User: The target is a DUF6972 domain-containing protein from Cyanophyceae, possibly just one domain of it: MSLENLARNDQRYIDRHLRGTQQMQRELSRTGSADVFVDEAMLRWVEQKLLQNVIFTGRVRGADQYGYLFNDVIGYRIDLKGSEIPLCYGELKIKDGRYHAIPRTKASY

The starting design is a 65-residue minibinder: MPYAALRILMDFLGMSYEDARDILYEAEDIDEDELVKLLKENAKIPRSDEEIKEAAKKIIELIKQ

How does it sit?

Advisor: Mainly on its second helix. There, binder Glu18, Asp22, Glu26, Glu28 and Asp29 pair with positive target side chains, Arg21 pairs with target Glu27, and Tyr17 and Tyr25 lie against the surface. Binder Tyr3, Leu6 and Ile63 gather around target Arg30 to Gly32. All structures and binding outcomes here are predictions, with no affinity measurements behind them.

User: What happens with Glu28Ala and Lys64Tyr?

Advisor: They give a predicted loss against the parent sequence, the best design so far. Alanine cannot keep Glu28's salt bridge to target Arg26, while Lys64 only grazed target Arg30. The bridge is the likelier cause, but the variant has no reliable pose to inspect.

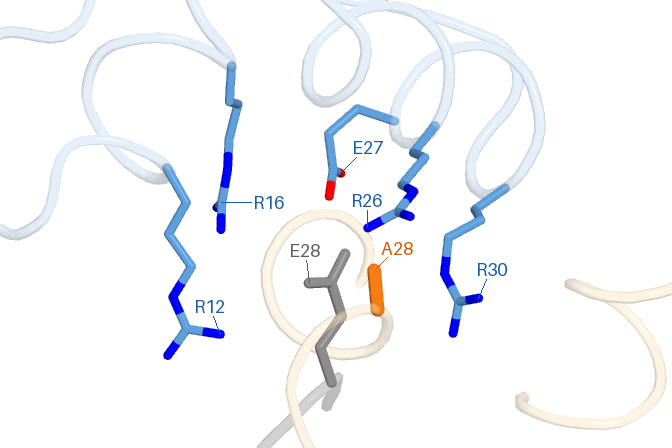
Glu28Ala near target Arg26 and Arg30, with the old side chain gray, the new one orange and target residues blue. Throughout, dashed lines are the polar contacts of just the one model drawn; the description keeps to bonds found in a majority of the models.

User: And Arg21Asp?

Advisor: It comes out behind in the prediction, with its placement uncertain. Arg21 paired with target Glu27 and hydrogen-bonded to Thr31 and the Ser33 backbone. Aspartate is shorter and would probably repel Glu27.

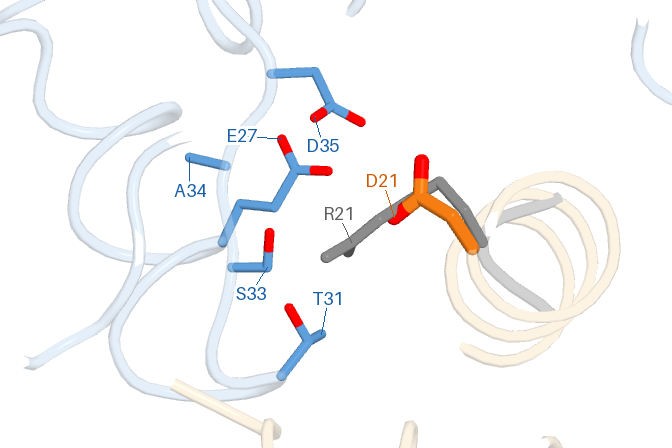
Arg21Asp overlaid on the parent's pose, by target Glu27, Thr31 and Ser33.

User: How about Tyr3Phe with Glu26Asn?

Advisor: That is a poorer predicted binder, lacking a dependable pose. Phenylalanine keeps the ring that rested on target Thr31, Gly32 and Leu80, whereas asparagine gives up the charge that paired with target Arg61. Neither swap is isolated.

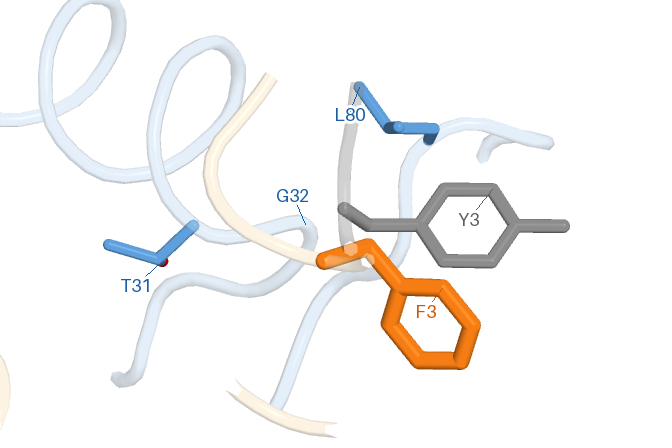
Tyr3Phe overlaid on the parent's pose, by target Thr31, Gly32 and Leu80.

User: What do Glu18Gln and Asp19Ser do?

Advisor: The result is a predicted loss. Glu18 formed a salt bridge with target Arg77, while Asp19 merely brushed Ser108 and Tyr109. No clear pose emerges, but removing two acids from beside a positive surface may be the cost.

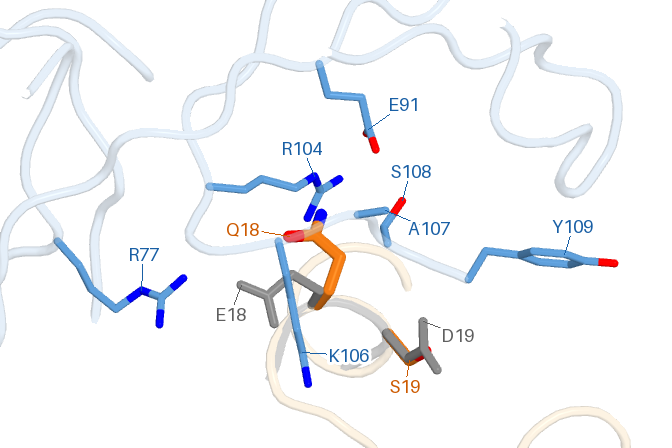
Glu18Gln and Asp19Ser overlaid on the parent's pose, near target Arg77, Ser108 and Tyr109.

User: Tyr17Asp together with Ile63Trp?

Advisor: The prediction is about level, so the parent sequence stays. Position 17 trades hydrogen bonds with target Ser33 and Asp35 for a salt bridge to Arg77. Trp63 lies against target Arg30 and Thr31 but lacks Ile63's backbone hydrogen bond to Arg30. The effects may cancel.

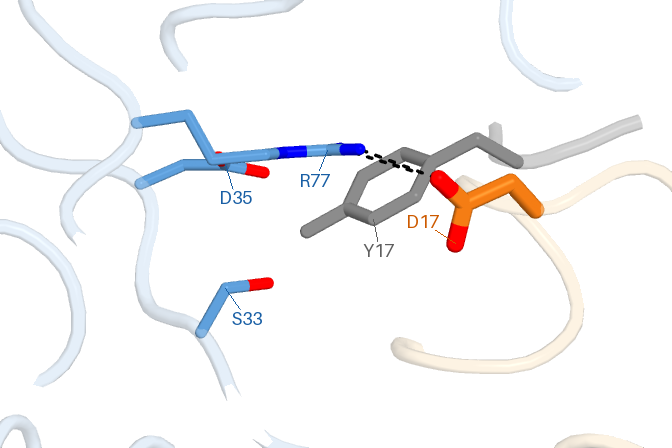
Tyr17Asp beside target Ser33, Asp35 and Arg77.

User: What about Tyr25Val alone?

Advisor: It falls behind in the prediction and cannot be placed with confidence. The tyrosine ring lay against target Arg16 and Glu27, and valine is probably too small to cover that surface.

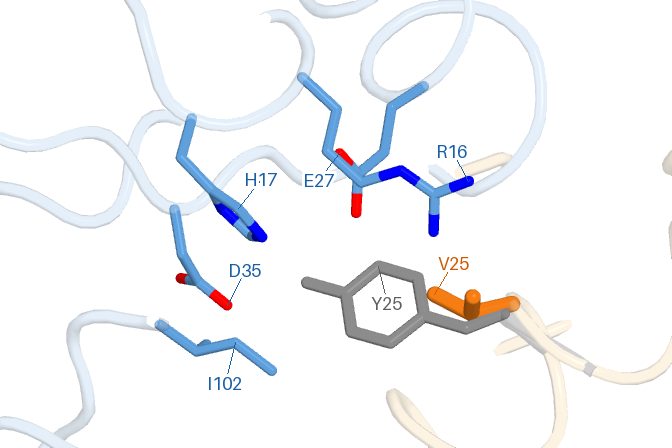
Tyr25Val overlaid on the parent's pose, near target Arg16 and Glu27.

User: And Glu26Lys plus Ile63Leu?

Advisor: They make a poorer predicted binder, without a trustworthy pose. Lysine puts a positive charge where Glu26 paired with target Arg61, suggesting repulsion. Ile63 bonded to target Arg30 through its backbone, which leucine shares, though that swap may still contribute.

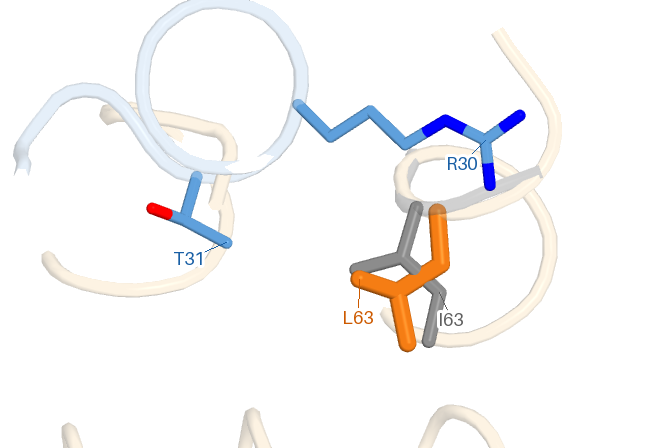
Ile63Leu overlaid on the parent's pose, by target Arg30 and Thr31.

User: How do Tyr17Phe and Glu18Arg fare?

Advisor: They bring a predicted loss and an unresolved pose. Phenylalanine lacks the hydroxyl available for bonding to target Ser33 and Asp35, and arginine reverses the charge facing target Arg77. Either could matter.

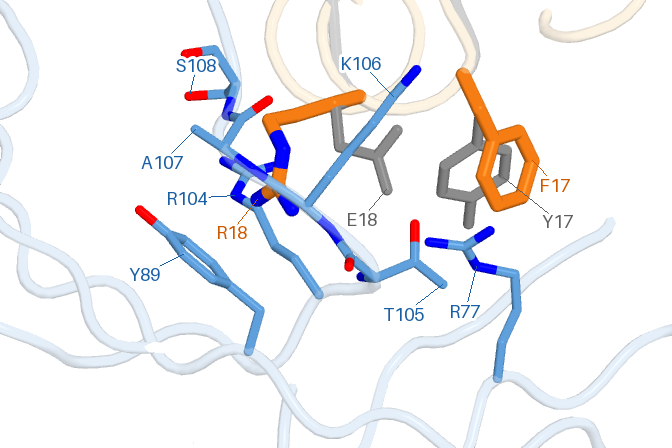
Tyr17Phe and Glu18Arg overlaid on the parent's pose, near target Arg77 and Arg104.

User: What does Arg21Lys do?

Advisor: It comes out ahead in the prediction and becomes the parent sequence. Lysine keeps the salt bridge to target Glu27 and the hydrogen bonds to Thr31 and the Ser33 backbone. Binder Asn42 also gains a hydrogen bond to target Arg61. The slimmer side chain may fit better, but such similar contacts explain little.

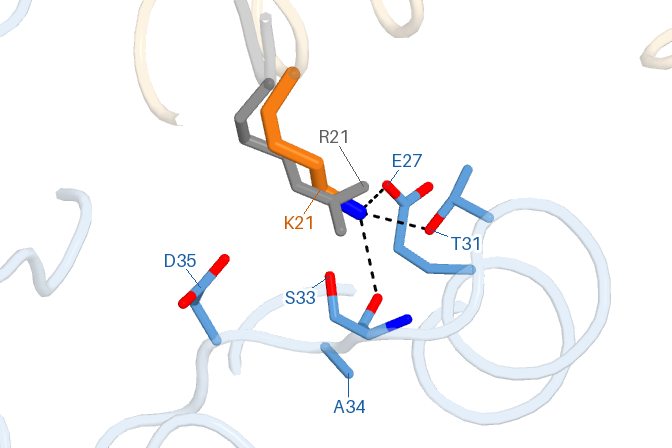
Arg21Lys among target Glu27, Thr31 and Ser33.

User: And Lys21Asn with Ile63Val?

Advisor: That is a large predicted loss, with no convincing pose. Short, neutral asparagine cannot replace lysine's salt bridge to target Glu27. This seems likelier to matter than trimming Ile63, whose bond to target Arg30 used the backbone.

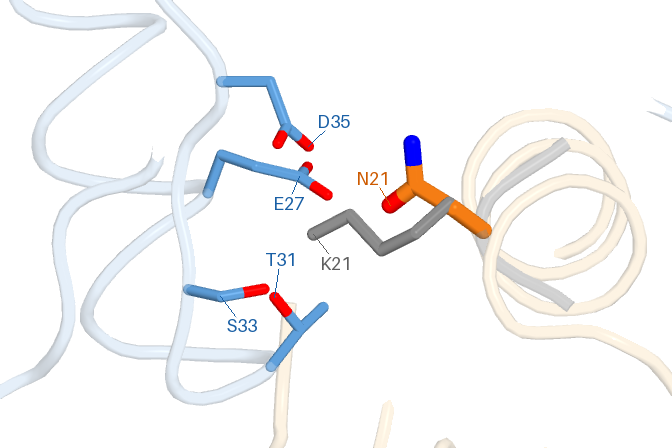
Lys21Asn overlaid on the parent's pose, by target Glu27, Thr31 and Ser33.

User: What about Ile23Asp?

Advisor: It is a far poorer predicted binder, and its placement is unclear. Ile23 hardly reached target Arg61, so the contacts do not explain this. Aspartate might disturb the binder's own helix or core.

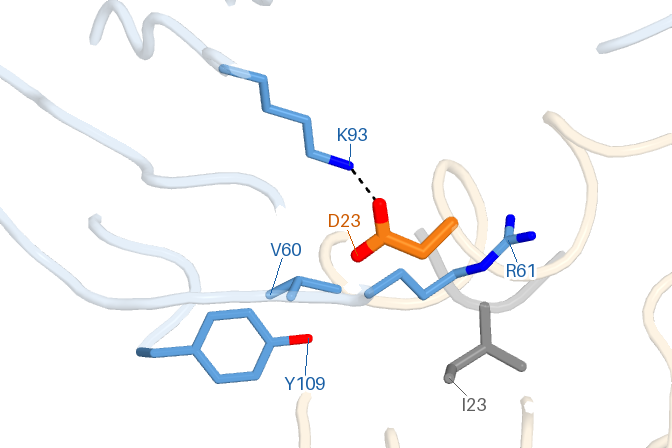
Ile23Asp near target Val60 and Arg61.

User: Asp22Gln combined with Tyr25Asn?

Advisor: The pair lands far behind in the prediction, leaving no reliable pose. Glutamine removes the charge that paired with target Lys93 and Arg104, and asparagine removes the ring lying on target Arg16, His17 and Glu27. Their shares cannot be separated.

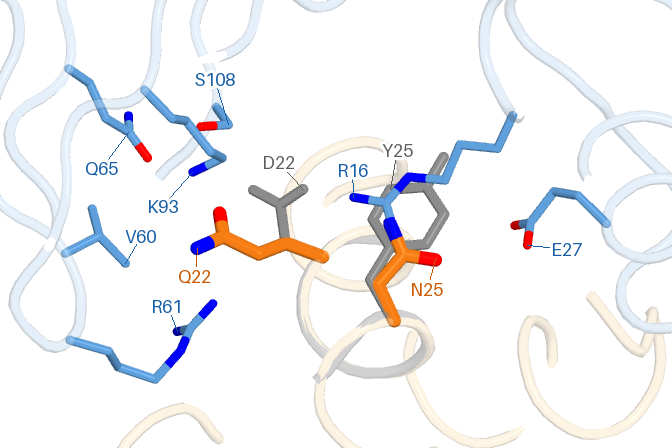
Asp22Gln and Tyr25Asn overlaid on the parent's pose, near target Arg16, Glu27 and Lys93.

User: How about Leu6Ser and Asp22Met?

Advisor: They produce a large predicted loss, with the pose in doubt. Methionine cannot form Asp22's salt bridges to target Lys93 and Arg104. Leu6 only skimmed target Thr31 and Ser33, but serine could also loosen the binder's fold.

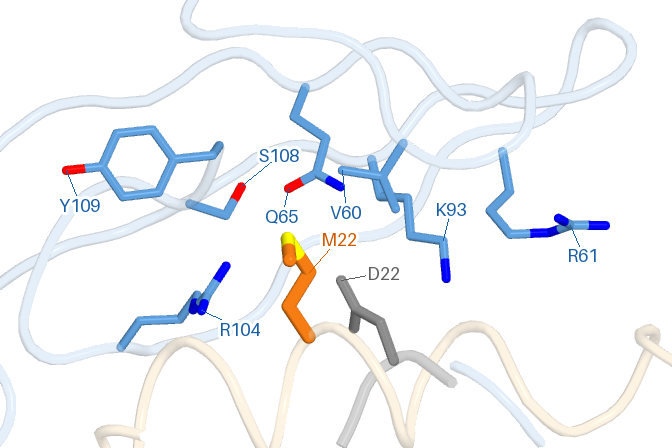
Asp22Met near target Lys93 and Arg104.

User: What comes of Glu18Asp and Tyr25Phe?

Advisor: This trial gives a large predicted gain, and both swaps enter the parent sequence. The pose shifts. Asp18 keeps the salt bridge to target Arg77 and adds one to Arg104, although it loses the hydrogen bond to Thr105 and sits near negative Asp35. Phe25 now rests on target Arg12, Tyr13, Arg16 and Gln23, with its backbone hydrogen-bonded to Arg12. Binder Tyr17 loses touch with target Asp35. A shorter acid and a ring without a hydroxyl may suit this seating, but neither earns the credit alone.

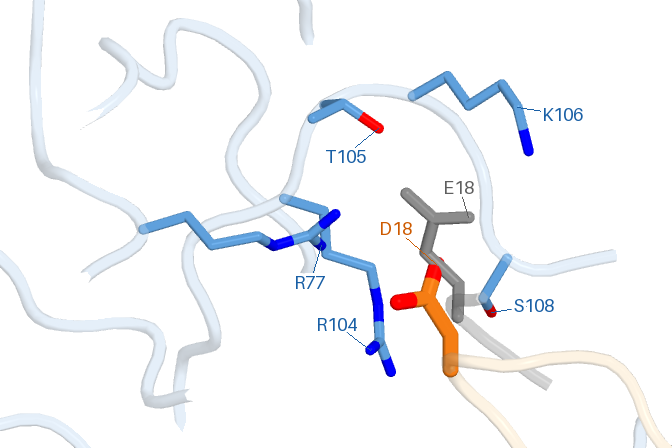
Glu18Asp beside target Arg77, Arg104 and Thr105.

User: And Tyr3Phe with Tyr17Asp?

Advisor: The result is a better predicted binder, so both are carried forward. Phe3 covers target Thr31, Gly32 and Leu80, where tyrosine covered Arg30 to Gly32. Asp17 exchanges a hydrogen bond to target Ser33 for a salt bridge to Arg77. Each swap appeared earlier without a predicted gain, so the partner swap or the shifted pose probably matters.

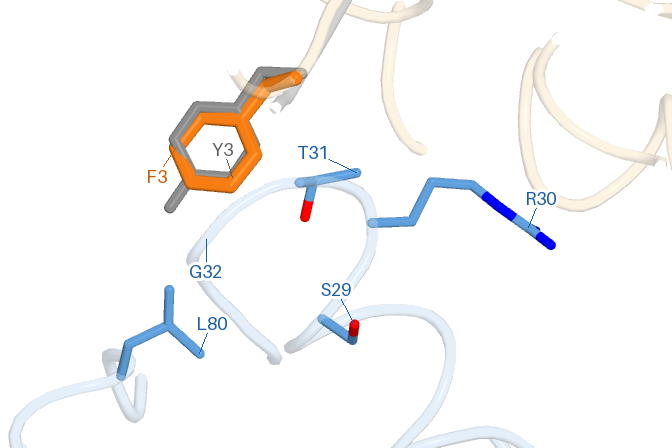
Tyr3Phe by target Thr31, Gly32 and Leu80.

User: What about Phe3Met and Ile63Val?

Advisor: They come out behind in the prediction. Met3 touches target Thr31 and gains a backbone hydrogen bond with Arg30, but leaves Gly32 and Leu80. Val63 keeps isoleucine's contacts with target Arg30, so the missing ring is the likelier explanation.

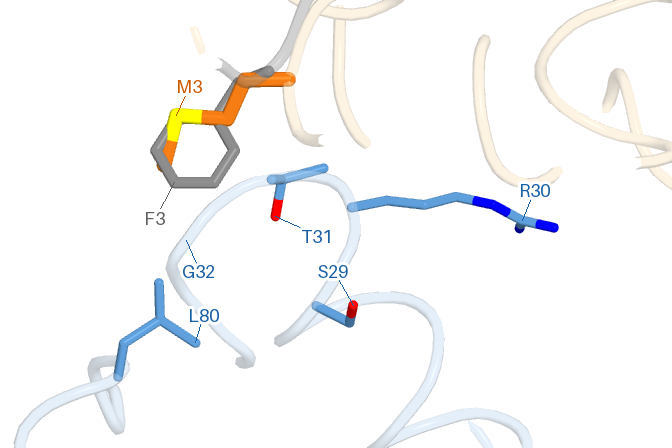
Phe3Met near target Arg30, Thr31, Gly32 and Leu80.

User: And Asp22Ser with Glu26Phe?

Advisor: That trial shows a large predicted loss and no credible pose. In this parent sequence Asp22 forms salt bridges with target Arg16, Lys93 and Arg104, while Glu26 just grazes Arg12 and Tyr13. Losing Asp22's charge probably dominates, though it is never swapped alone.

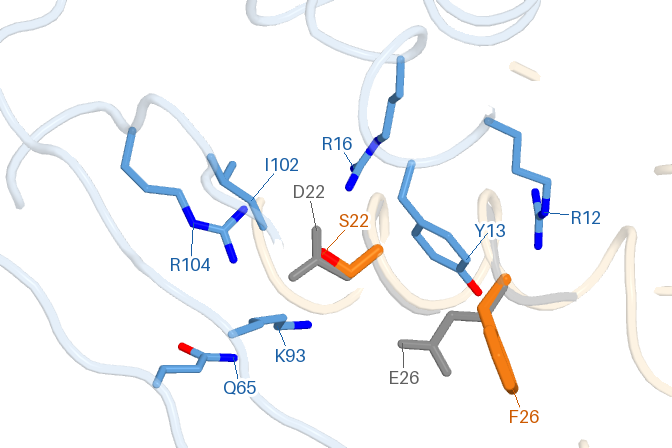
Asp22Ser and Glu26Phe overlaid on the parent's pose, near target Arg12, Arg16, Lys93 and Arg104.

User: Which design is best overall, and what does this target want?

Advisor: The best carries Tyr3Phe, Tyr17Asp, Glu18Asp, Arg21Lys and Tyr25Phe. It is a far better predicted binder than the start, with a confidently modelled interface: MPFAALRILMDFLGMSDDDAKDILFEAEDIDEDELVKLLKENAKIPRSDEEIKEAAKKIIELIKQ

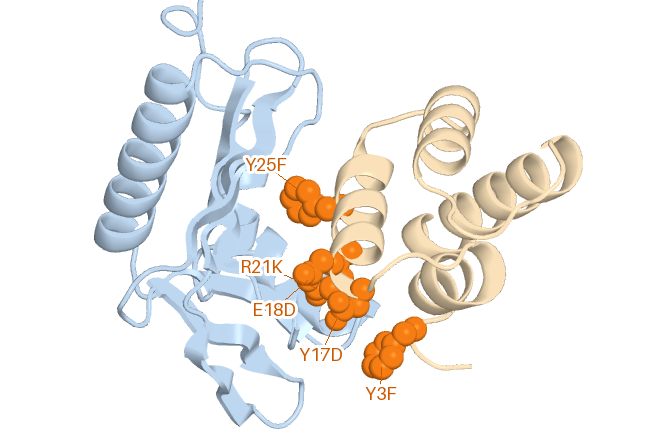
The final complex, with the target pale blue, the binder pale orange and the changed side chains as orange spheres.

The predictions favor an acidic second helix against this largely positive surface. Binder Asp17 and Asp18 meet target Arg77, and Asp22 meets Arg16, Lys93 and Arg104. Binder Glu28 reaches target Arg12, Arg26 and Arg30, while Asp29 also pairs with Arg12. Position 21 is the exception, needing a positive charge for target Glu27, with lysine preferred to arginine.

They also favor aromatic rings at binder position 25, against target Arg12, Tyr13, Arg16 and Gln23, and at position 3, against target Thr31, Gly32 and Leu80. Binder Ile63 supports the edge at target Arg30.

They disfavor an acid at binder position 21 or 23 and a small side chain at 25. Removing the negative charge at 18, 22, 26 or 28 also looks best avoided, though that evidence comes entirely from paired swaps.